Biochemist: A phenylalanine near the C terminus stands out in this site on our target, a bacterial AAA family ATPase. The binder is an antibody Fv, numbered sequentially along each chain.

The target sequence is: MYTRRVADRPKRVAVLGLAGTGKTRFGRALSERLGAPFVELDALHWRPGWVEATATELRELVEPLVAGETWVVDGAYRRKIGDLVLASADLVVWLDLPVWVWFPRLLRRTLRRAIRREEFLNGNRETLRGALWSRDSLLLYALRSRASVRRRYPTELAAYNLVRLRSRSDVDRFLRAL

The starting design is: VH: QVQLQESGPGLVKPSETLSLTCTVSGFSIQINAAHWVRQAPGKGLEWLGVIRFLDDPDYNTPFTSRLTISVDTSKNQFSLKLSSVTAADTAVYYCARRKGSYFAHWGQGTLVTVSS VL: EIVLTQSPDFQSVTPKEKVTITCRASQSVGGLLHWYQQKPDQSPKLLIKHSKKLLSGIPSRFSGSGSGTDFTLTINSLEAEDAATYYCQQALEVTRTFGQGTKLEIK

The predicted pose of the binder on its target:
Amino acid sequence: MYTRRVADRPKRVAVLGLAGTGKTRFGRALSERLGAPFVELDALHWRPGWVEATATELRELVEPLVAGETWVVDGAYRRKIGDLVLASADLVVWLDLPVWVWFPRLLRRTLRRAIRREEFLNGNRETLRGALWSRDSLLLYALRSRASVRRRYPTELAAYNLVRLRSRSDVDRFLRAL
Amino acid sequence: QVQLQESGPGLVKPSETLSLTCTVSGFSIQINAAHWVRQAPGKGLEWLGVIRFLDDPDYNTPFTSRLTISVDTSKNQFSLKLSSVTAADTAVYYCARRKGSYFAHWGQGTLVTVSS
Amino acid sequence: EIVLTQSPDFQSVTPKEKVTITCRASQSVGGLLHWYQQKPDQSPKLLIKHSKKLLSGIPSRFSGSGSGTDFTLTINSLEAEDAATYYCQQALEVTRTFGQGTKLEIK
């Protein structure tokens, strides 16, 4: 059997980053490039009815997944399951895009949800006003969260094989290097 | 098949610069962390430094003023330069590829002797 | 800097005996400790990752245990081919450090 031998690519990849940064889109693109199954840990953590999985339940769901030969996992849930995902990974990719790259999309999504609730309820001035006030809160949250992550991750992830992508150009170069 | 191979002069005079190249195949040199480790004859392993994708190198503290690690993706090579060498720098020099937190693949090593 | 101290430095052992090598870290490294085997004139070879996980292709007579600061590598029934130097390595910090090594020889 002939197999075209390409570079030994990463087989088990953890993707980290703030929600709303395009992490899931990147993770799916990576999954397709590697031919590896894609797993969103949020989908395992939030059970039906908005019930959080316990640490034990989440670990039981995640252990067989990360024991596999190939995978792309979105998230790590270190507070609940420690380093289970990161210690199993060959590569840890931190998607660290500037706020101005992803925040407009997050803002549009938030406003769209508010408008849909107003159409349903037919009372929209205070809901729309609330959404406009939350725009500033959302930006402040995004900036603080990103600053916190950028301060913590270099030290917290030092043990792992880390790739930090700081721009769309970095993402493109990374995907082409695969 | 993943391979790493060190090359360079086997003899370097004191005070000069030791220069080594690691030629790699079977993996993307761009996205893999590349490490240098050395071993003085009869001694243990000593980590020298690492270079990661799109990052500056990190060096072991005693070497920060003398060590330069770089990568040339067009040649599938990464390099080490150690300036102002002394007899204490006589060692077998290894390049290594990291997967996760451990060194999964090592080159065969090259002995560099620092002598007049 | 995290210092790793191995014991013993050297041991002459008889085939089929059980051998235990210890590695003590100067501070907790959790489970981020790896074991390598180096035969004469060869590069190091990874045996055990994350304290306890045996690599594919490594004989089952090798095992690892420990967490935090105290770790052991065990060879349950020593074979002649196991004569080598063994190193522990911490991976908690970017600056990796290795133990001083444990040399095993066959009597």
């Amino acid at each position: 059997m002939y197999t075209r031998r390409v570079a030994d690519r990463p087989k088990r990849v953890a993707v980290l980053g703030l929600a709303g940064t395009g992490k899931t889109r990147f993770g799916r693109a990576l999954s397709e490039r590697l031919g590896a199954p894609f797993v969103e840990l949020d989908a395992l953590h939030w059970r039906p009815g908005w019930v959080e999985a316990t640490a034990t339940e989440l670990r039981e769901l995640v252990e067989p997944l990360v024991a596999g030969e190939t995978w792309v996992v979105d998230g790590a849930y270190r507070r609940k399951i420690g380093d289970l995902v990161l210690a199993s990974a060959d590569l840890v990719v931190w998607l660290d895009l500037p706020v101005w790259v992803w925040f407009p999309r997050l803002l549009r999504r938030t406003l769209r949800r508010a408008i849909r609730r107003e159409e349903f309820l037919n009372g929209n001035r205070e809901t729309l006003r609330g959404a406009l006030w939350s725009r500033d809160s959302l930006l402040l949250y995004a900036l603080r969260s990103r600053a916190s992550v950028r301060r913590r991750y270099p030290t917290e992830l030092a043990a792992y094989n880390l790739v930090r992508l700081r721009s769309r150009s970095d993402v493109d170069r990374f995907l082409r290097a695969l | 098949q993943v391979q790493l191979q060190e090359s360079g002069p086997g003899l370097v005079k004191p005070s000069e610069t030791l220069s080594l190249t690691c030629t790699v195949s079977g993996f993307s040199i761009q996205i893999n962390a590349a490490h240098w480790v050395r071993q003085a004859p009869g001694k243990g392993l000593e980590w020298l430094g690492v270079i990661r994708f799109l990052d500056d190198p990190d060096y072991n503290t005693p070497f920060t003023s003398r060590l330069t690690i770089s990568v040339d993706t067009s040649k599938n090579q990464f390099s080490l330069k150690l300036s102002s060498v002394t007899a204490a720098d006589t060692a077998v020099y290894y390049c290594a590829r990291r997967k996760g937190s451990y060194f999964a693949h090592w080159g065969q090593g090259t002995l560099v002797t620092v002598s007049s | 800097e995290i210092v790793l101290t191995q014991s013993p430095d050297f041991q002459s052992v008889t085939p089929k005996e059980k051998v235990t090598i210890t590695c003590r870290a100067s501070q907790s490294v959790g489970g981020l400790l790896h074991w390598y085997q180096q035969k004469p004139d060869q590069s190091p070879k990874l045996l055990i990752k994350h304290s306890k996980k045996l690599l594919s292709g490594i004989p089952s007579r090798f095992s690892g245990s420990g967490s935090g600061t105290d770790f052991t590598l065990t060879i349950n029934s020593l074979e002649a081919e196991d004569a080598a130097t063994y190193y522990c390595q911490q991976a908690l910090e970017v600056t990796r450090t290795f133990g001083q090594g444990t040399k095993l020889e066959i009597k």

How do they meet?

Structural biologist: All the structures and binding outcomes here are computed predictions, not measurements. That phenylalanine, target Phe174, lies in a helix facing the first two heavy-chain binding loops, CDR-H1 and CDR-H2. CDR-H3 and the light chain meet the target loops around Asp90 and Tyr160. Each trial is compared with the parent, the best design so far.

Biochemist: Should I prioritize heavy-chain Ile31→Tyr with light-chain Gly31→Ser when choosing what to make?

Structural biologist: No, predicted binding falls sharply. Heavy-chain Ile31, in CDR-H1, rests against target Phe174, Ala177 and Leu178, while light-chain Gly31, in CDR-L1, has no consistent partner. The variant cannot be placed reliably. Tyrosine may be too bulky for that hydrophobic patch, but either mutation could be responsible.

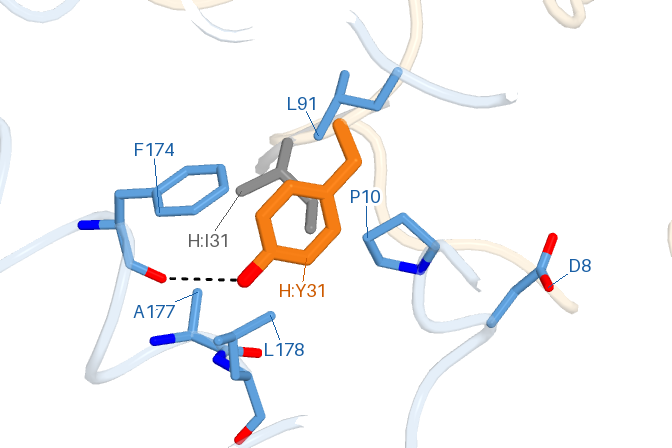
Heavy-chain Ile31→Tyr near target Phe174, Ala177 and Leu178, with the old side chain gray, the new one orange and target residues blue. Here and below, any dashes link polar atoms that lie close in one sampled model; the text follows the consensus of the predictions, so the two can differ.

Biochemist: Would you expect heavy-chain Leu54→Trp with light-chain Leu32→Phe to destabilise the complex?

Structural biologist: Yes, it is predicted to be much less stable. Heavy-chain Leu54, in CDR-H2, touches target Asp170, and light-chain Leu32, in CDR-L1, touches target Ala159. With both enlarged, no dependable arrangement emerges. Crowding is plausible, though this trial cannot say where.

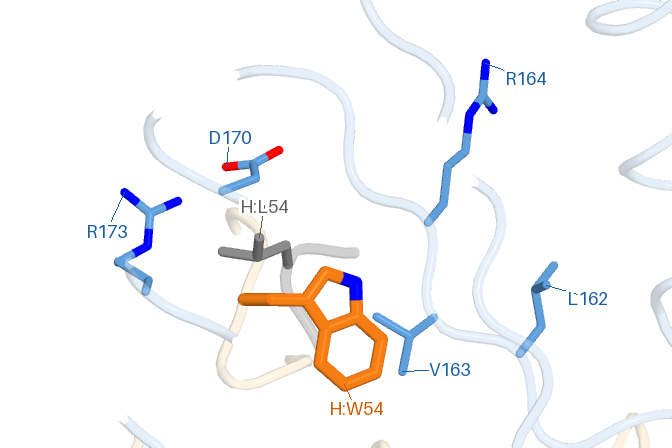
Heavy-chain Leu54→Trp near target Val163, Asp170 and Arg173.

Biochemist: Does the variant with heavy-chain Gly26→Val and Gly100→Ile outperform the parent?

Structural biologist: No, it underperforms badly in the prediction. Both glycines make backbone-to-backbone hydrogen bonds: Gly26, in CDR-H1, with target Asp8, and Gly100, in CDR-H3, with target Asp90 and Asn161. The variant's position is uncertain. Glycine lets backbones approach closely, which a branched side chain might prevent at either spot.

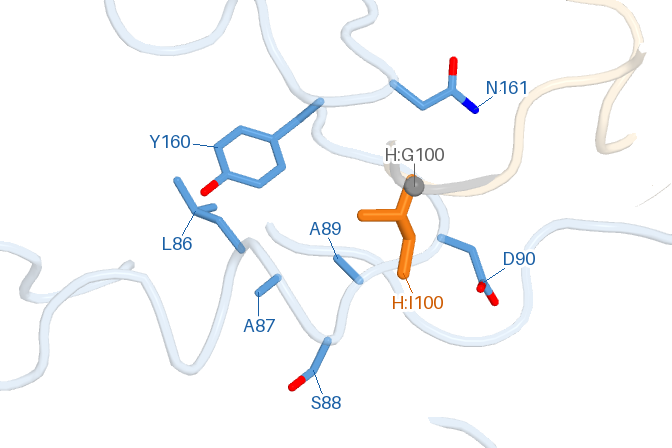
Heavy-chain Gly100→Ile, laid onto the parent's pose, near target Asp90, Tyr160 and Asn161.

Biochemist: With heavy-chain Ser101→Thr and light-chain Leu32→Phe, would the binder hold on more firmly?

Structural biologist: Yes, a firmer hold is predicted, and both mutations enter the parent. In CDR-H3, Ser101 only grazes target Ala159, whereas threonine settles against target Tyr160. Light-chain Phe32 keeps the contact with target Ala159 and adds Asp83 and Tyr160. An extra methyl and an aromatic ring probably improve packing around that tyrosine, though I cannot divide the credit. Since Phe32 is tolerated here, heavy-chain Trp54 becomes the likelier cause of the earlier loss.

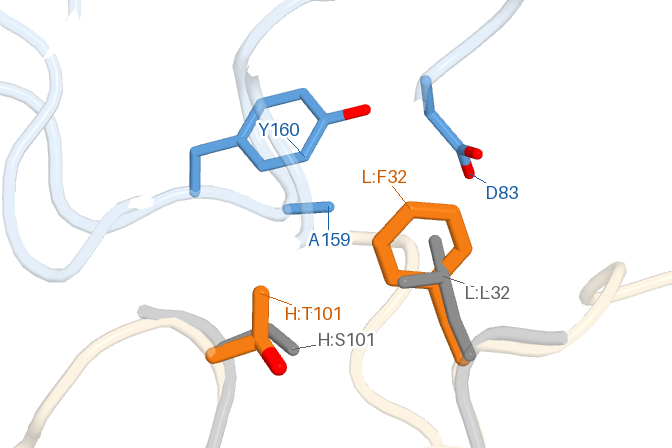
Light-chain Leu32→Phe and heavy-chain Ser101→Thr with target Asp83, Ala159 and Tyr160.

Biochemist: Is heavy-chain Ile31→Phe a gain or a loss for binding?

Structural biologist: A large predicted loss. In this parent, the isoleucine nestles among target Leu91, Phe174, Ala177 and Leu178. Phenylalanine is also hydrophobic, yet gives no trustworthy complex, suggesting that shape matters too.

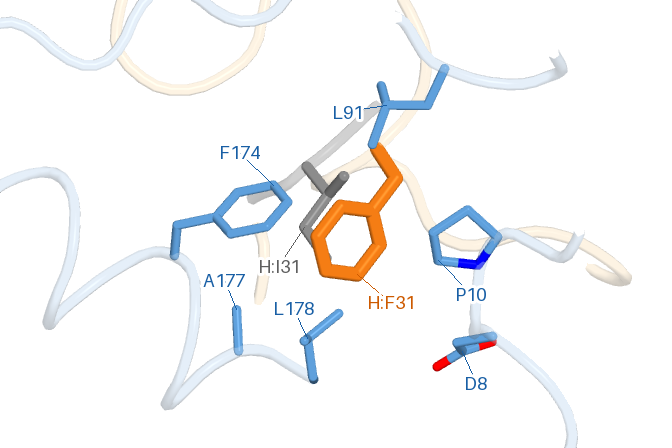
Heavy-chain Ile31→Phe near target Leu91, Phe174, Ala177 and Leu178.

Biochemist: Does heavy-chain Ile31→Thr impair binding?

Structural biologist: Yes, modelled binding is severely impaired, with no clear placement. Threonine keeps isoleucine's branching but is shorter and carries a hydroxyl. It probably underfills the same patch while putting a polar group among nonpolar neighbours.

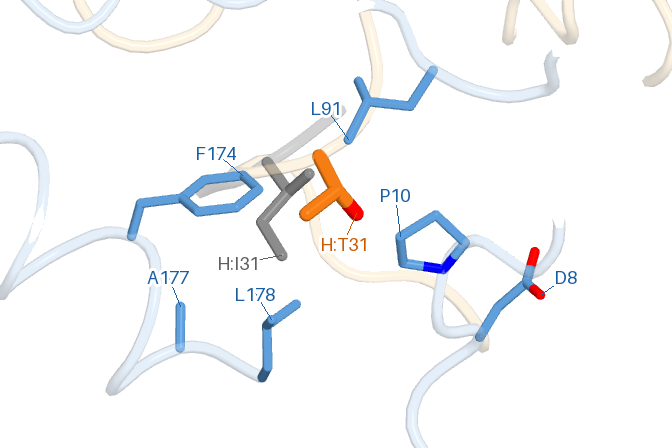
Heavy-chain Ile31→Thr near target Pro10, Leu91 and Phe174.

Biochemist: Should I prioritize heavy-chain Ile31→Phe together with Gly100→Lys?

Structural biologist: No, expected binding drops steeply. The parent's hydrophobic packing at Ile31 and backbone bonds at Gly100 give way to an unresolved interface. Phe31 alone already does comparable harm, so we learn little about the lysine.

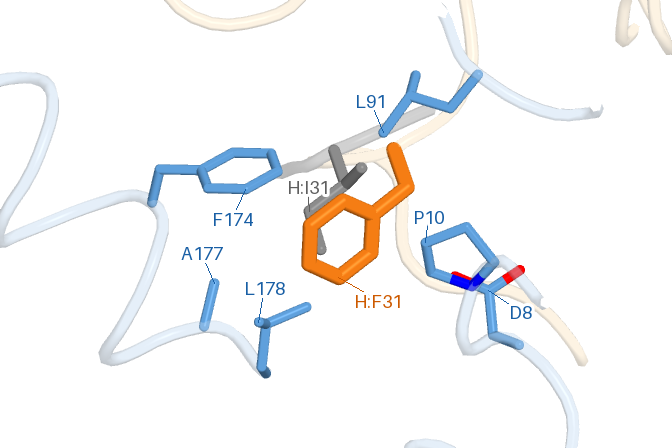
Heavy-chain Ile31→Phe with target Pro10, Phe174 and Leu178.

Biochemist: Would heavy-chain Gln30→Val with Ile31→Phe destabilise the complex?

Structural biologist: Yes, it is predicted to be less stable. In CDR-H1, Gln30 touches target Ala177, and valine adds target Phe174. Phe31 trades target Leu91 for Pro10, keeps the rest of the patch, and makes a backbone hydrogen bond to target Asn161. However, heavy-chain Gly26 loses its bond to target Asp8, and heavy-chain Phe53 loses target Val163 and Leu165. Valine seems to soften the damage of Phe31 alone, but fitting the ring apparently costs contacts elsewhere.

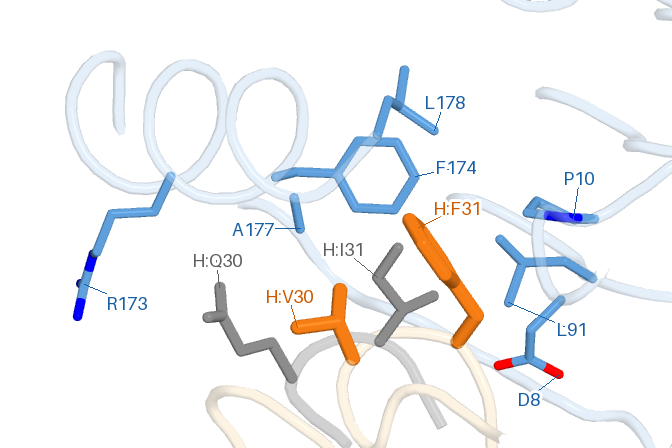
Heavy-chain Gln30→Val and Ile31→Phe near target Pro10, Phe174 and Ala177.

Biochemist: Does heavy-chain Phe53→Glu outperform the parent?

Structural biologist: No, its computed binding is far poorer. This CDR-H2 ring lies against target Val163, Leu165, Arg173 and Phe174, and the glutamate variant finds no convincing fit. Pairing with the arginine might look attractive, but losing the ring and putting a charge on a largely hydrophobic surface probably outweighs it.

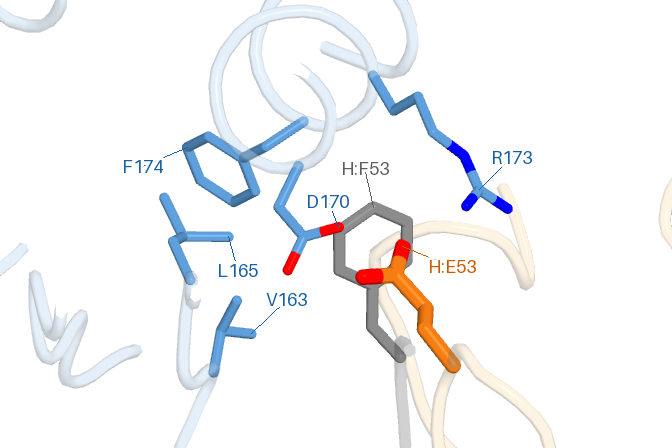
Heavy-chain Phe53→Glu, laid onto the parent's pose, near target Val163, Leu165, Arg173 and Phe174.

Biochemist: Would light-chain Leu92→Asp give a firmer hold?

Structural biologist: No, the predicted hold is about the same, so the parent stays. Either residue at this CDR-L3 position merely brushes target Ala159, which may explain the tolerance. The salt bridge from heavy-chain Asp55 to target Arg166 disappears, as does the contact of light-chain Phe32 with target Ala159, without evident cost.

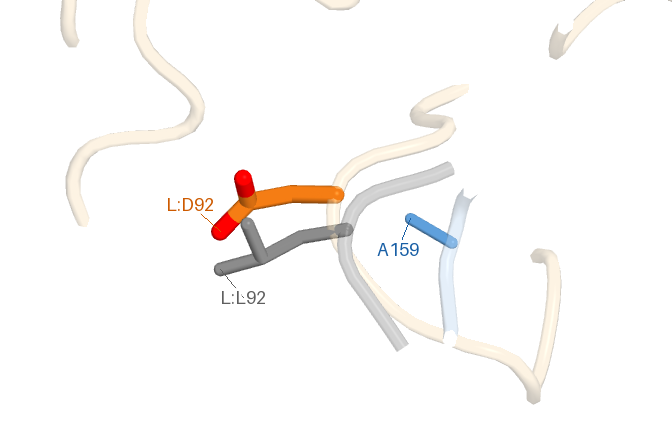
Light-chain Leu92→Asp beside target Ala159.

Biochemist: In your view, is heavy-chain Gly100→Trp a gain or a loss?

Structural biologist: A heavy loss, by the prediction. This trial isolates the glycine that bonds to the backbone of target Asp90 and Asn161, and with tryptophan no credible binding mode remains. The isoleucine and lysine variants fit the same inference: there is probably little room for a side chain here.

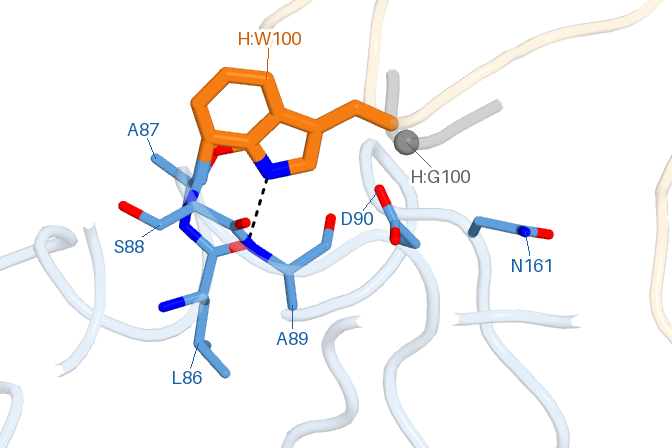
Heavy-chain Gly100→Trp near target Ala87, Asp90 and Asn161.

Biochemist: Does heavy-chain Leu54→Ala impair binding?

Structural biologist: No, it improves predicted binding and joins the parent. Leucine leans on target Asp170 and makes a backbone hydrogen bond to target Arg166, while alanine only skims target Asp170 and Arg173. Heavy-chain Phe53 gains contact with that aspartate, and heavy-chain Asp55 loses its salt bridge. These contacts don't readily explain the gain. Perhaps a small residue suits this charged edge, consistent with the tryptophan variant's poor showing.

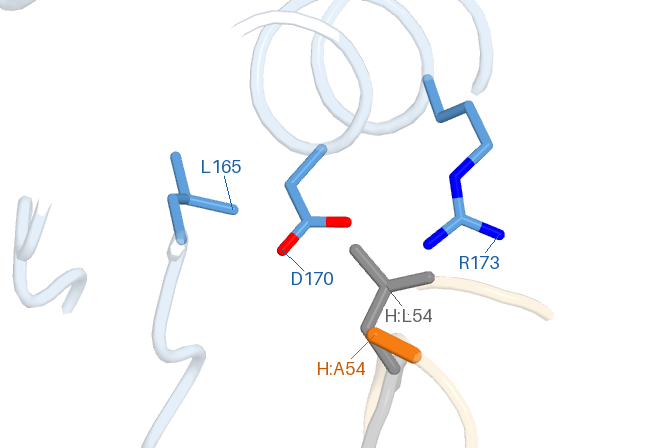
Heavy-chain Leu54→Ala near target Leu165, Asp170 and Arg173.

Biochemist: On this parent, should I prioritize heavy-chain Ile31→Tyr alone?

Structural biologist: No, binding is expected to fall a long way. Isoleucine still meets target Leu91, Phe174, Ala177 and Leu178, whereas tyrosine leaves the docking in doubt. So it is harmful even without the light-chain serine, probably through its bulk.

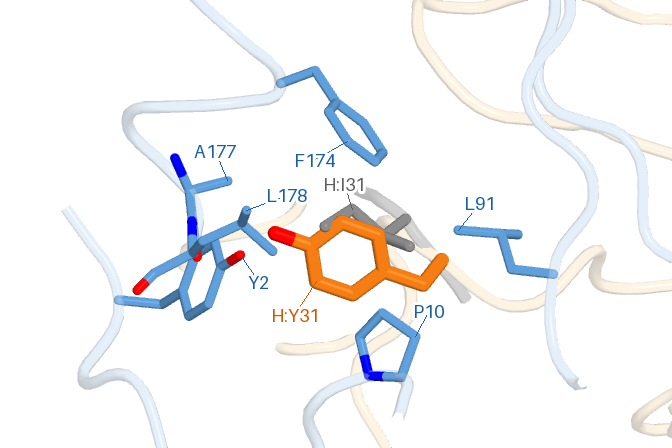
Heavy-chain Ile31→Tyr with target Leu91, Phe174 and Leu178.

Biochemist: Would you expect heavy-chain Ile31→Leu with Phe53→Tyr to destabilise the complex?

Structural biologist: Yes, greatly, according to the prediction. Both original residues touch target Phe174, and their replacements cannot be located with confidence. Shifting a branch and adding a hydroxyl look conservative, but either could disturb close packing, and this trial doesn't separate them.

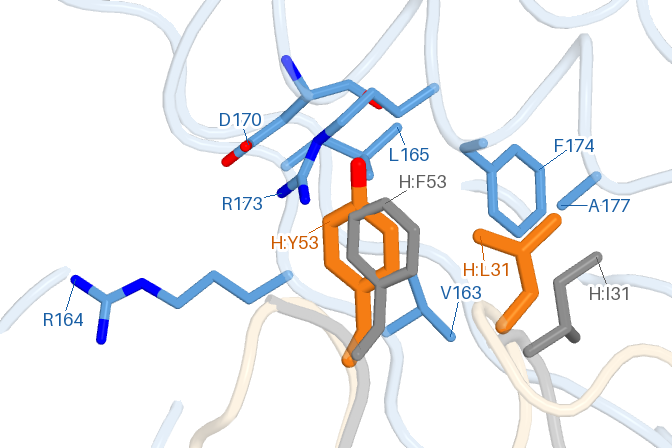
Heavy-chain Ile31→Leu and Phe53→Tyr, laid onto the parent's pose, near target Val163, Arg173, Phe174 and Ala177.

Biochemist: Does heavy-chain Ile31→Met outperform the parent?

Structural biologist: No, it is predicted to underperform by a wide margin. No well-defined interface replaces isoleucine's packing around target Phe174. Methionine is nonpolar but long and flexible, so I infer that the patch prefers isoleucine's compact, branched shape.

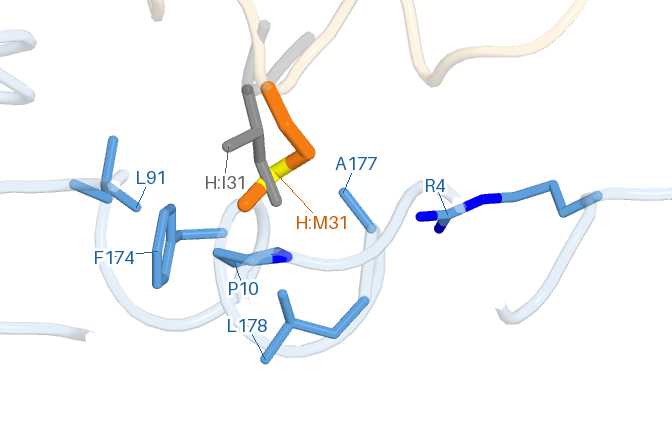
Heavy-chain Ile31→Met near target Leu91, Phe174 and Ala177.

Biochemist: With heavy-chain Arg98→Gln, would the binder hold on more firmly?

Structural biologist: Yes, more firmly as modelled, and the mutation is kept. This CDR-H3 arginine hydrogen-bonds to the backbone of target Tyr160 and, through its own backbone, to target Asn161. Glutamine bonds to the target backbone at both Ala159 and Tyr160 and rests against Asn161. A shorter, neutral amide may match that loop better.

Elsewhere, the backbone of heavy-chain Ala33 gains a bond to target Asn161, and heavy-chain Arg52 gains one to the backbone of target Ala158. Heavy-chain Ile31 exchanges target Leu91 and Ala177 for Pro10, and heavy-chain Ser28 loses its bond to target Ala177.

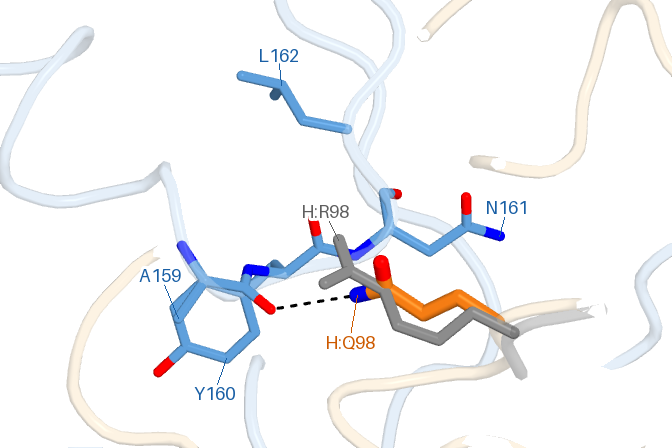
Heavy-chain Arg98→Gln with target Ala159, Tyr160, Asn161 and Leu162.

Biochemist: Which design is best overall?

Structural biologist: The one carrying heavy-chain Leu54→Ala, Arg98→Gln and Ser101→Thr with light-chain Leu32→Phe. Its predicted binding is far better than the starting design's, and its interface is modelled with confidence, including the salt bridge from heavy-chain Asp55 to target Arg166, which reappears.

Its sequence is: VH: QVQLQESGPGLVKPSETLSLTCTVSGFSIQINAAHWVRQAPGKGLEWLGVIRFADDPDYNTPFTSRLTISVDTSKNQFSLKLSSVTAADTAVYYCARQKGTYFAHWGQGTLVTVSS VL: EIVLTQSPDFQSVTPKEKVTITCRASQSVGGFLHWYQQKPDQSPKLLIKHSKKLLSGIPSRFSGSGSGTDFTLTINSLEAEDAATYYCQQALEVTRTFGQGTKLEIK

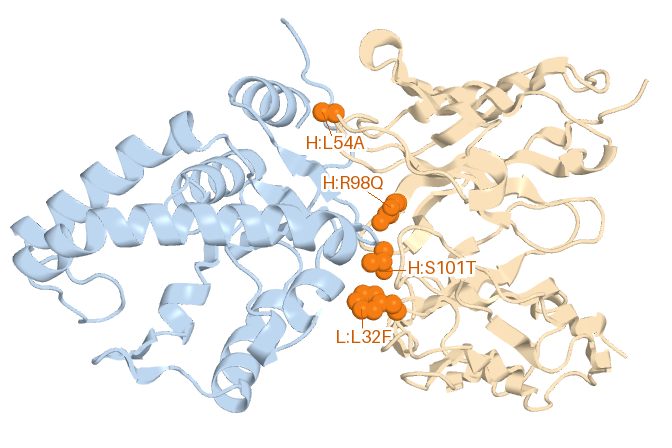
The whole final complex, with the target pale blue, the binder pale orange and side chains that differ from the start as orange spheres.

Biochemist: So what does this target want from a binder?

Structural biologist: The predictions favor closely fitted hydrophobic residues against the target helix bearing Arg173 and Phe174: isoleucine at heavy-chain 31 and phenylalanine at 53, with a small alanine at 54. Against the target loops, they favor glycine at heavy-chain 100 for backbone pairing and glutamine at 98 for hydrogen bonds. Heavy-chain Thr101 and light-chain Phe32 are favored as a pair around target Tyr160. Heavy-chain Gly26 and Arg97 hold target Asp8, though neither is tested alone.

They argue against aromatic, polar or flexible replacements at heavy-chain 31, a negative charge at 53, and bulk at 100 and probably 54. On this surface, matching shape and bonding to the target's backbone appear to count for more than side-chain size.